# Mutating an antibody Fv against a metal-dependent transcriptional regulator

The target was a metal-dependent transcriptional regulator from Eubacteriales, possibly just one domain of the full protein. The site was a mostly helical surface, with a hydrophobic patch next to several acidic side chains.

Target sequence: MKLYSSGENYLKAIYILHKERGMVRSVDVATYMGVSKPSVSHAVKTLQECGVIYVDDDHYLHLTEDGRDIAEKLYERYQYFAEHLAGAGVDATVAKEEACKMEHSVSHASFQLLKEQKQNTCPFADSCQLVTESKSSTKEDN

Starting Fv: VH: EVQLQQSGPELVKPGASVKMSCKASGYTFTNYAINWVKQSHGKSLEWIGRIHLLFDLLFYNQKFKGKATLTVDKSSRTAHMELRSLTSADSALYFCVRFPYSDPDLKDYWGQGTTVTVSS VL: DILLTQSPAILSVSPGERVSFSCRASQSVDTDLHWYQQRTNGSPRLVIKYGSKLASGIPSRFSGSGSGTDFTLSINSVESEDIADYYCQQRKKTEVTFGGGTKLEIK

In silico complex, binder last:
């Protein structure tokens, strides 16, 4: 279990399930992630205490404004890396697994700089098939 | 018991920087965000920002971007705030705080405050 | 973004009187509005959370009401230990904001 994965993966799962269904309970998260009910209960408590979700009187899970902002950033990084890996010819299942690892390993600030580069300065430039033409601008995202 | 212990008062010159600390005890440090609040002599309270330790993400009040830098040392359970380019307007009492979000706990926890005095 | 306006700036009352503190938000905060007490030389202390819920350890003479944009903190029989500054706070948005405060004095 990597230090990045537990809380971030649960928050991302809640975000995805909200997009798909609109109403999310702990059992939906357990099924989606393939984890035990006690594991979900512990994660939900932690996410509540952190202020990124709340649980309503009907036991539905909701993202707070902070939680939505965080989940959107995680999901954006995940999608970017998955699409670029798949575009380079990486198998879809492998691309998703590796994109998840890259998502957790790359800060959002670094990701914004990477995304904004016109010329690909990615460490994988020589081996990366994801070099795309982008508009010319470079910004620091601090 | 939950405690937020802040560093002592600071007397500094205009243009300098100051870095204050907030040491947490009595709870799982990484599970909660740490917020910072400025209280000016006129009693106004202003939220500066927070860091979500679980996600390593920062949120700043736009007014304090470029003035304040929030960091954390998880191994020592200590949050830090650095204020740069100090002016007399920065003379204030600064709190670190853990706001309540979980129903069973229903409490906030405030540090005792760090006084910063900027004198020429 | 969300401006909280507290009124009045000062309340002066006799012991045992009922007092009310007003907080108006520039836009709806639903029930994510909280009240703090700050005694001289002390840190702020939560007294009412989510508009109306009494915080742990706070006397039942304190109560809160309201939702959306208009909120009230009440003390039904003021005691000398209630001398303090009172602030409202919203946490609906990522940017936390506070009202300007109301000072409670005893005549």
């Amino acid at each position: 279990m990597k230090l990045y994965s537990s809380g971030e993966n649960y928050l991302k799962a809640i975000y995805i399930l909200h997009k798909e269904r609109g109403m999310v309970r702990s059992v939906d998260v357990a099924t989606y992630m393939g984890v035990s009910k006690p594991s979900v209960s512990h994660a939900v408590k932690t996410l509540q205490e952190c202020g990124v979700i709340y649980v309503d009187d009907d036991h539905y899970l909701h993202l707070t404004e902070d939680g939505r902002d965080i989940a959107e950033k995680l999901y954006e990084r995940y999608q970017y890396f998955a699409e670029h890996l798949a575009g380079a010819g990486v198998d879809a299942t492998v691309a998703k697994e590796e994109a998840c690892k890259m998502e957790h390993s790359v800060s959002h600030a670094s990701f914004q700089l990477l995304k904004e580069q016109k010329q690909n300065t990615c460490p994988f430039a020589d081996s990366c098939q994801l070099v795309t033409e982008s508009k010319s601008s470079t910004k620091e995202d601090n | 018991e939950v405690q937020l212990q802040q560093s002592g008062p600071e007397l500094v010159k205009p243009g300098a920087s100051v870095k204050m600390s907030c040491k947490a005890s009595g709870y799982t440090f990484t599970n909660y965000a740490i917020n910072w609040v400025k209280q000016s002599h006129g009693k106004s309270l202003e939220w500066i920002g927070r860091i979500h330790l679980l996600f390593d993400l920062l949120f700043y009040n736009q007014k304090f971007k470029g003035k304040a830098t929030l960091t954390v040392d998880k191994s020592s359970r200590t949050a830090h705030m650095e204020l740069r380019s100090l002016t007399s307007a920065d003379s204030a009492l600064y709190f670190c705080v853990r706001f309540p979000y979980s129903d069973p706990d229903l409490k906030d926890y405030w540090g005792q405050g760090t006084t910063v005095t900027v004198s020429s | 973004d969300i401006l909280l306006t507290q009124s009045p700036a000062i309340l002066s009352v006799s012991p045992g009187e009922r007092v009310s503190f007003s907080c108006r938000a520039s836009q709806s905060v639903d029930t994510d509005l909280h009240w703090y007490q700050q005694r001289t030389n002390g840190s702020p202390r939560l007294v009412i959370k989510y508009g109306s819920k009494l915080a742990s350890g706070i006397p039942s003479r304190f109560s809160g009401s309201g939702s959306g944009t208009d909120f009230t903190l009440s003390i039904n029989s003021v005691e000398s230990e209630d001398i303090a500054d009172y602030y409202c706070q919203q946490r609906k948005k990522t940017e936390v904001t506070f009202g300007g405060g109301t000072k409670l004095e005893i005549k």

All structures and binding effects here were computed, so none should be taken as an experimental result. HC and LC mark the antibody's heavy and light chains, each numbered sequentially, and residues without a chain label belong to the target.

In the starting model, CDR-H2 covered the hydrophobic patch around L11, V52 and I70, and also reached D66. CDR-H1 and CDR-H3 lay along the stretch from T46 to G51, while CDR-L3 met E65 and D66. Each step was compared with the parent sequence, meaning the best design up to that point.

## Step 1: LC T94R

For the LC T94R variant, the interface was predicted to bind about as well as before. The threonine, in CDR-L3, had hydrogen-bonded to E65 and D66. Arginine kept backbone hydrogen bonding with E65 and formed salt bridges to D66 and D69, but neighboring LC K93 lost its salt bridge to E65. Positive charge suits this acidic surface, yet the gains and losses may have cancelled. The parent sequence was kept.

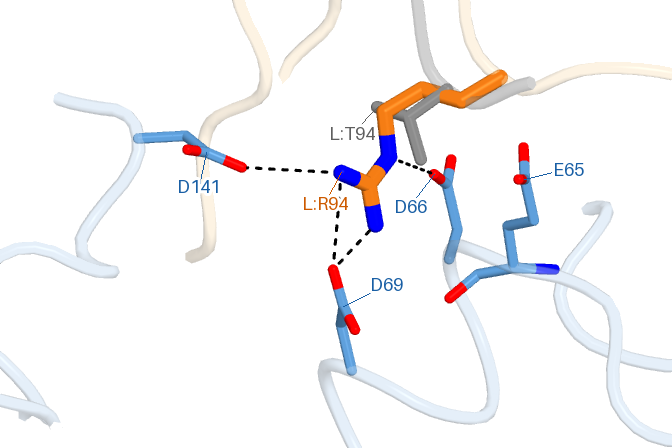
LC T94R beside E65, D66 and D69, with the old side chain in gray, the new one in orange and target residues in blue. Here and below, any dashes link polar atoms that lie close in one sampled model; the description keeps to bonds found in a majority of the models.

## Step 2: HC F55M + HC Y101G

The binder was altered by HC F55M + HC Y101G, and its predicted grip loosened sharply. HC F55 in CDR-H2 had packed against G7, E8, L11, C50, V52 and I70, while HC Y101 in CDR-H3 rested on G51. The variant could not be placed reliably on the target. Methionine lacks a flat, rigid ring and glycine has no side chain, so lost packing at either position could have been responsible. Neither mutation was retained.

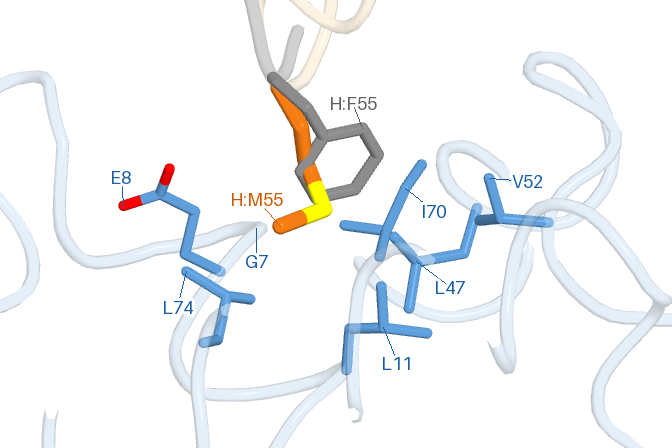
HC F55M laid onto the earlier design's pose, near L11, V52 and I70.

## Step 3: HC A33H + HC L54F

The HC A33H + HC L54F change was predicted to hurt binding badly. HC A33 in CDR-H1 had only grazed C50, and HC L54 in CDR-H2 had lightly brushed G7, T46 and L47. No dependable binding mode emerged. Light contact need not mean spare room, and either new ring may have crowded the interface. The pair was dropped.

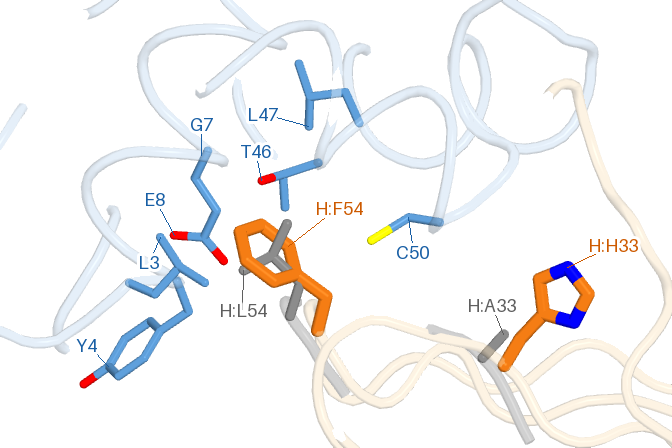
HC L54F and HC A33H with G7, T46, L47 and C50.

## Step 4: HC A33D + LC K92N

According to the model, HC A33D + LC K92N greatly decreased binding. The original residues made only marginal contact, HC A33 with C50 and LC K92 in CDR-L3 with E65, and the variant's position was uncertain. Adding a negative charge and removing a positive one could both be unfavorable near an acidic site, though their effects were not separated. The parent sequence stayed.

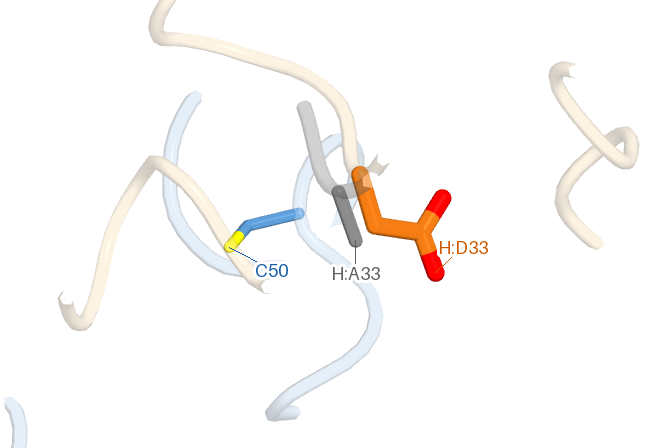
HC A33D next to C50, overlaid on the earlier design's pose.

## Step 5: HC Y101D

For the HC Y101D variant, predicted binding was far worse, and the mutation was discarded. The tyrosine had packed on G51, and with aspartate the model found no convincing arrangement. Glycine leaves backbone exposed for a ring to lie against, so losing that cover was a plausible cause, consistent with step 2. A carboxylate near E49 may have added repulsion.

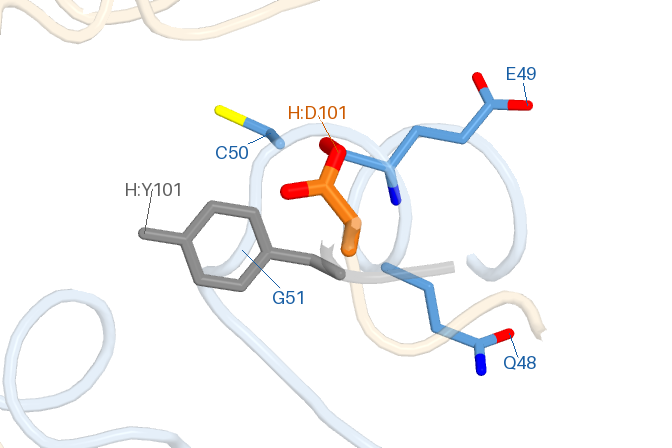
HC Y101D with the target stretch from Q48 to G51.

## Step 6: HC N31W

With HC N31W, the binder's modelled hold on the target became much weaker. The asparagine in CDR-H1 had packed against T46, whereas the tryptophan variant had no trustworthy placement. A bulky indole may simply not have fitted against that helix. Asparagine was kept.

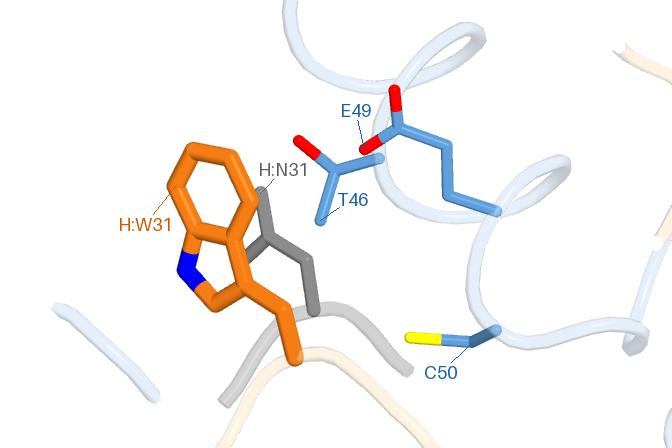
HC N31W near T46, E49 and C50.

## Step 7: HC Y32N + HC Y101D

The HC Y32N + HC Y101D change was computed to be very damaging to binding and was not carried forward. HC Y32 in CDR-H1 had both packed on and hydrogen-bonded to E49, and HC Y101 had covered G51. The new contacts could not be assigned. Since HC Y101D alone had already caused a large drop, this step said little about asparagine at HC 32.

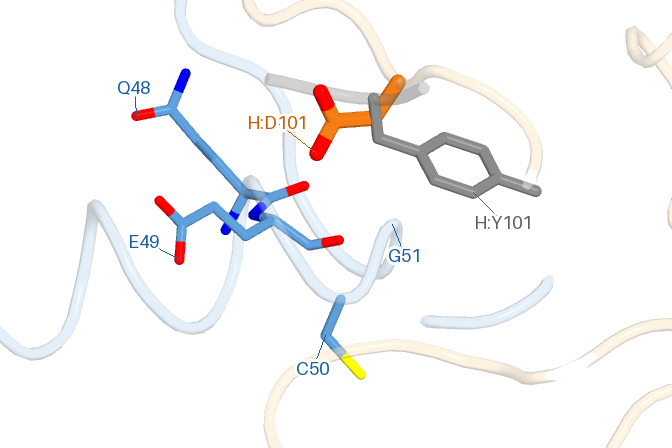
HC Y101D superimposed on the earlier design's pose, beside E49, C50 and G51.

## Step 8: HC R50Y + HC F59G

In the structural model, HC R50Y + HC F59G decreased binding severely. Both positions lie in CDR-H2, where the arginine had formed a salt bridge with D66 and the phenylalanine had packed across D66, D69 and I70. The variant did not settle into a credible complex. Losing the charge pair, the ring's packing or both could account for that. The parent sequence was unchanged.

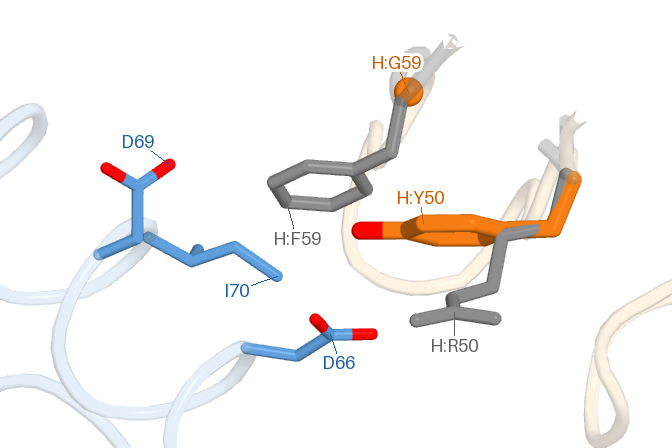
HC F59G and HC R50Y mapped onto the earlier design's pose, with D66, D69 and I70.

## Step 9: HC L54Y + HC F55L

The HC L54Y + HC F55L variant was expected to bind far worse and was set aside. It put a ring at the lightly contacting HC 54 and removed the one that filled the patch around L11, V52 and I70. With no reliable geometry to inspect, the cause stayed open. Tyrosine may have been too bulky, or leucine too small and differently shaped to replace phenylalanine.

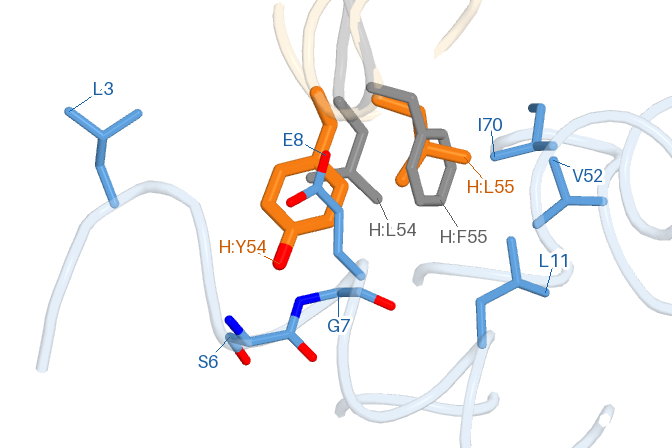
HC F55L and HC L54Y placed on the earlier design's pose, near G7, L11, V52 and I70.

## Step 10: HC H52F

The binder received HC H52F, and its predicted grip slackened drastically. This CDR-H2 histidine had hydrogen-bonded to D66 while packing on D66 and I70. The variant's docking was uncertain, but phenylalanine cannot donate that hydrogen bond, so it may have left the carboxylate against a nonpolar ring. Histidine remained.

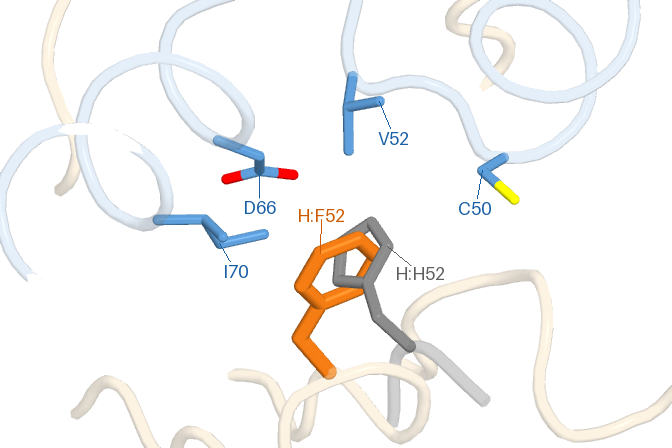
HC H52F with C50, V52, D66 and I70.

## Step 11: HC T30I + HC L54M

The HC T30I + HC L54M change was predicted to help binding, and this variant became the parent sequence. HC 30 in CDR-H1 had no steady target contact before or after. At HC 54, leucine's glancing contacts gave way to methionine packing on G7. A flexible, unbranched chain may fit where the rings of steps 3 and 9 perhaps could not. Neither mutation was tested alone, so an indirect contribution from isoleucine remained possible.

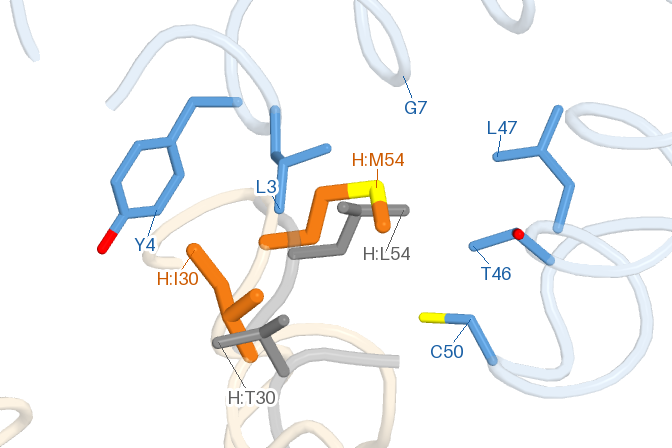
HC L54M and HC T30I with G7, T46, L47 and C50.

## Step 12: HC N31P + HC F55H

According to the model, HC N31P + HC F55H strongly decreased binding, so the step 11 design stayed. HC N31 had still packed on T46, and HC F55 on G7, E8, L11, V52 and I70. The variant's orientation could not be pinned down. Proline may have distorted CDR-H1, and histidine's smaller, polar ring may have matched the hydrophobic patch poorly.

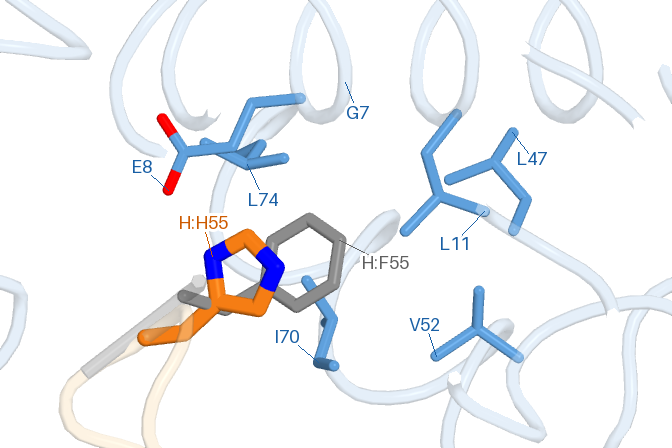
HC F55H among G7, E8, L11, V52 and I70.

## Step 13: HC Y32H + LC K93R

For the HC Y32H + LC K93R variant, the modelled interface bound better, and both mutations were carried forward. Histidine kept the packing on E49 but lost tyrosine's hydrogen bond, which evidently was not essential. LC K93 had only skimmed E65 in the parent sequence, whereas arginine packed against it and formed a salt bridge. The broad guanidinium group may have engaged the carboxylate more readily, although the gain could be credited only to the pair.

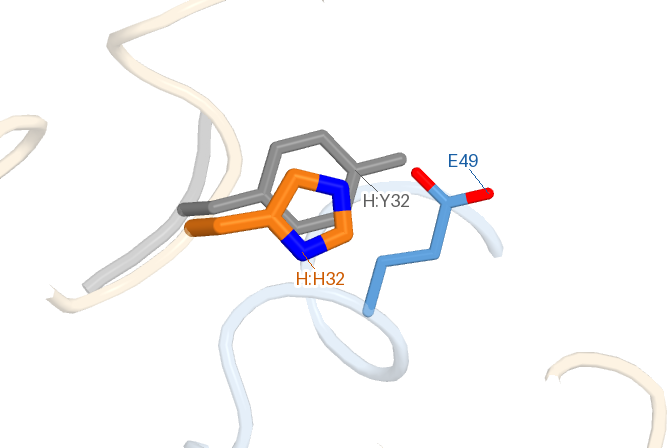
HC Y32H beside E49.

## Step 14: HC L57V

The binder was altered by HC L57V, which tightened its predicted grip and gave a new parent sequence. The CDR-H2 leucine had packed on I70 and K73, while valine kept only I70. Nearby, HC F55 picked up packing on G7, a contact also seen in earlier models. The shorter side chain may have let the loop seat better, but the contacts did not fully explain the gain.

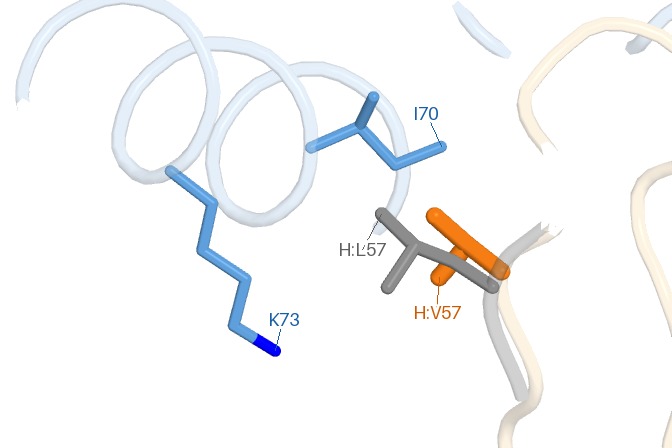
HC L57V with I70 and K73.

## The best design and what the target favored

The step 14 design was the best overall, with a confidently modelled interface and far better predicted binding than the start. It carried HC T30I + HC Y32H + HC L54M + HC L57V + LC K93R.

Final Fv: VH: EVQLQQSGPELVKPGASVKMSCKASGYTFINHAINWVKQSHGKSLEWIGRIHLMFDVLFYNQKFKGKATLTVDKSSRTAHMELRSLTSADSALYFCVRFPYSDPDLKDYWGQGTTVTVSS VL: DILLTQSPAILSVSPGERVSFSCRASQSVDTDLHWYQQRTNGSPRLVIKYGSKLASGIPSRFSGSGSGTDFTLSINSVESEDIADYYCQQRKRTEVTFGGGTKLEIK

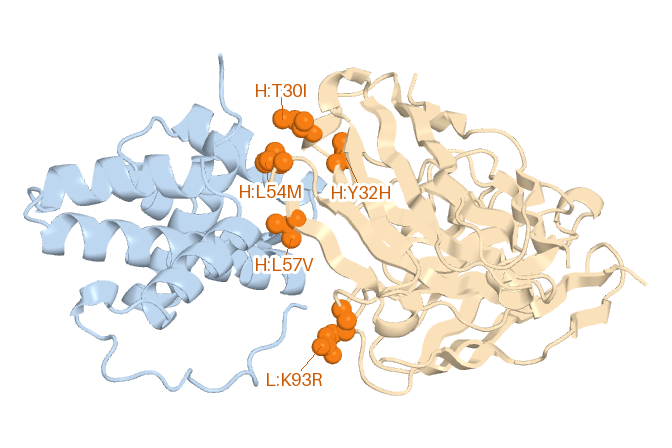
The whole final complex, with the target in pale blue, the binder in pale orange and side chains that differ from the start as orange spheres.

The predictions favored a hydrophobic center built on CDR-H2: phenylalanine at HC 55 over L11, V52 and I70, flexible methionine at HC 54 against G7 and C50, compact valine at HC 57 on I70, and the HC F59 ring across D66, D69 and I70. The acidic side suited cations and hydrogen-bond donors, with HC R50 and HC H52 at D66, LC R93 at E65 and LC T94 at both. Another arginine at LC 94 brought no net gain. Along the remaining edge, the models favored modestly sized HC N31 on T46, a ring at HC 32 on E49 and tyrosine at HC 101 over G51.

The clearest mutations to avoid, each tested alone, were HC N31W, HC H52F and HC Y101D. Replacing HC F55, enlarging HC A33, putting a ring at HC 54 or giving up HC R50 and HC F59 also looked unfavorable in the predictions, though that evidence came only from paired mutations.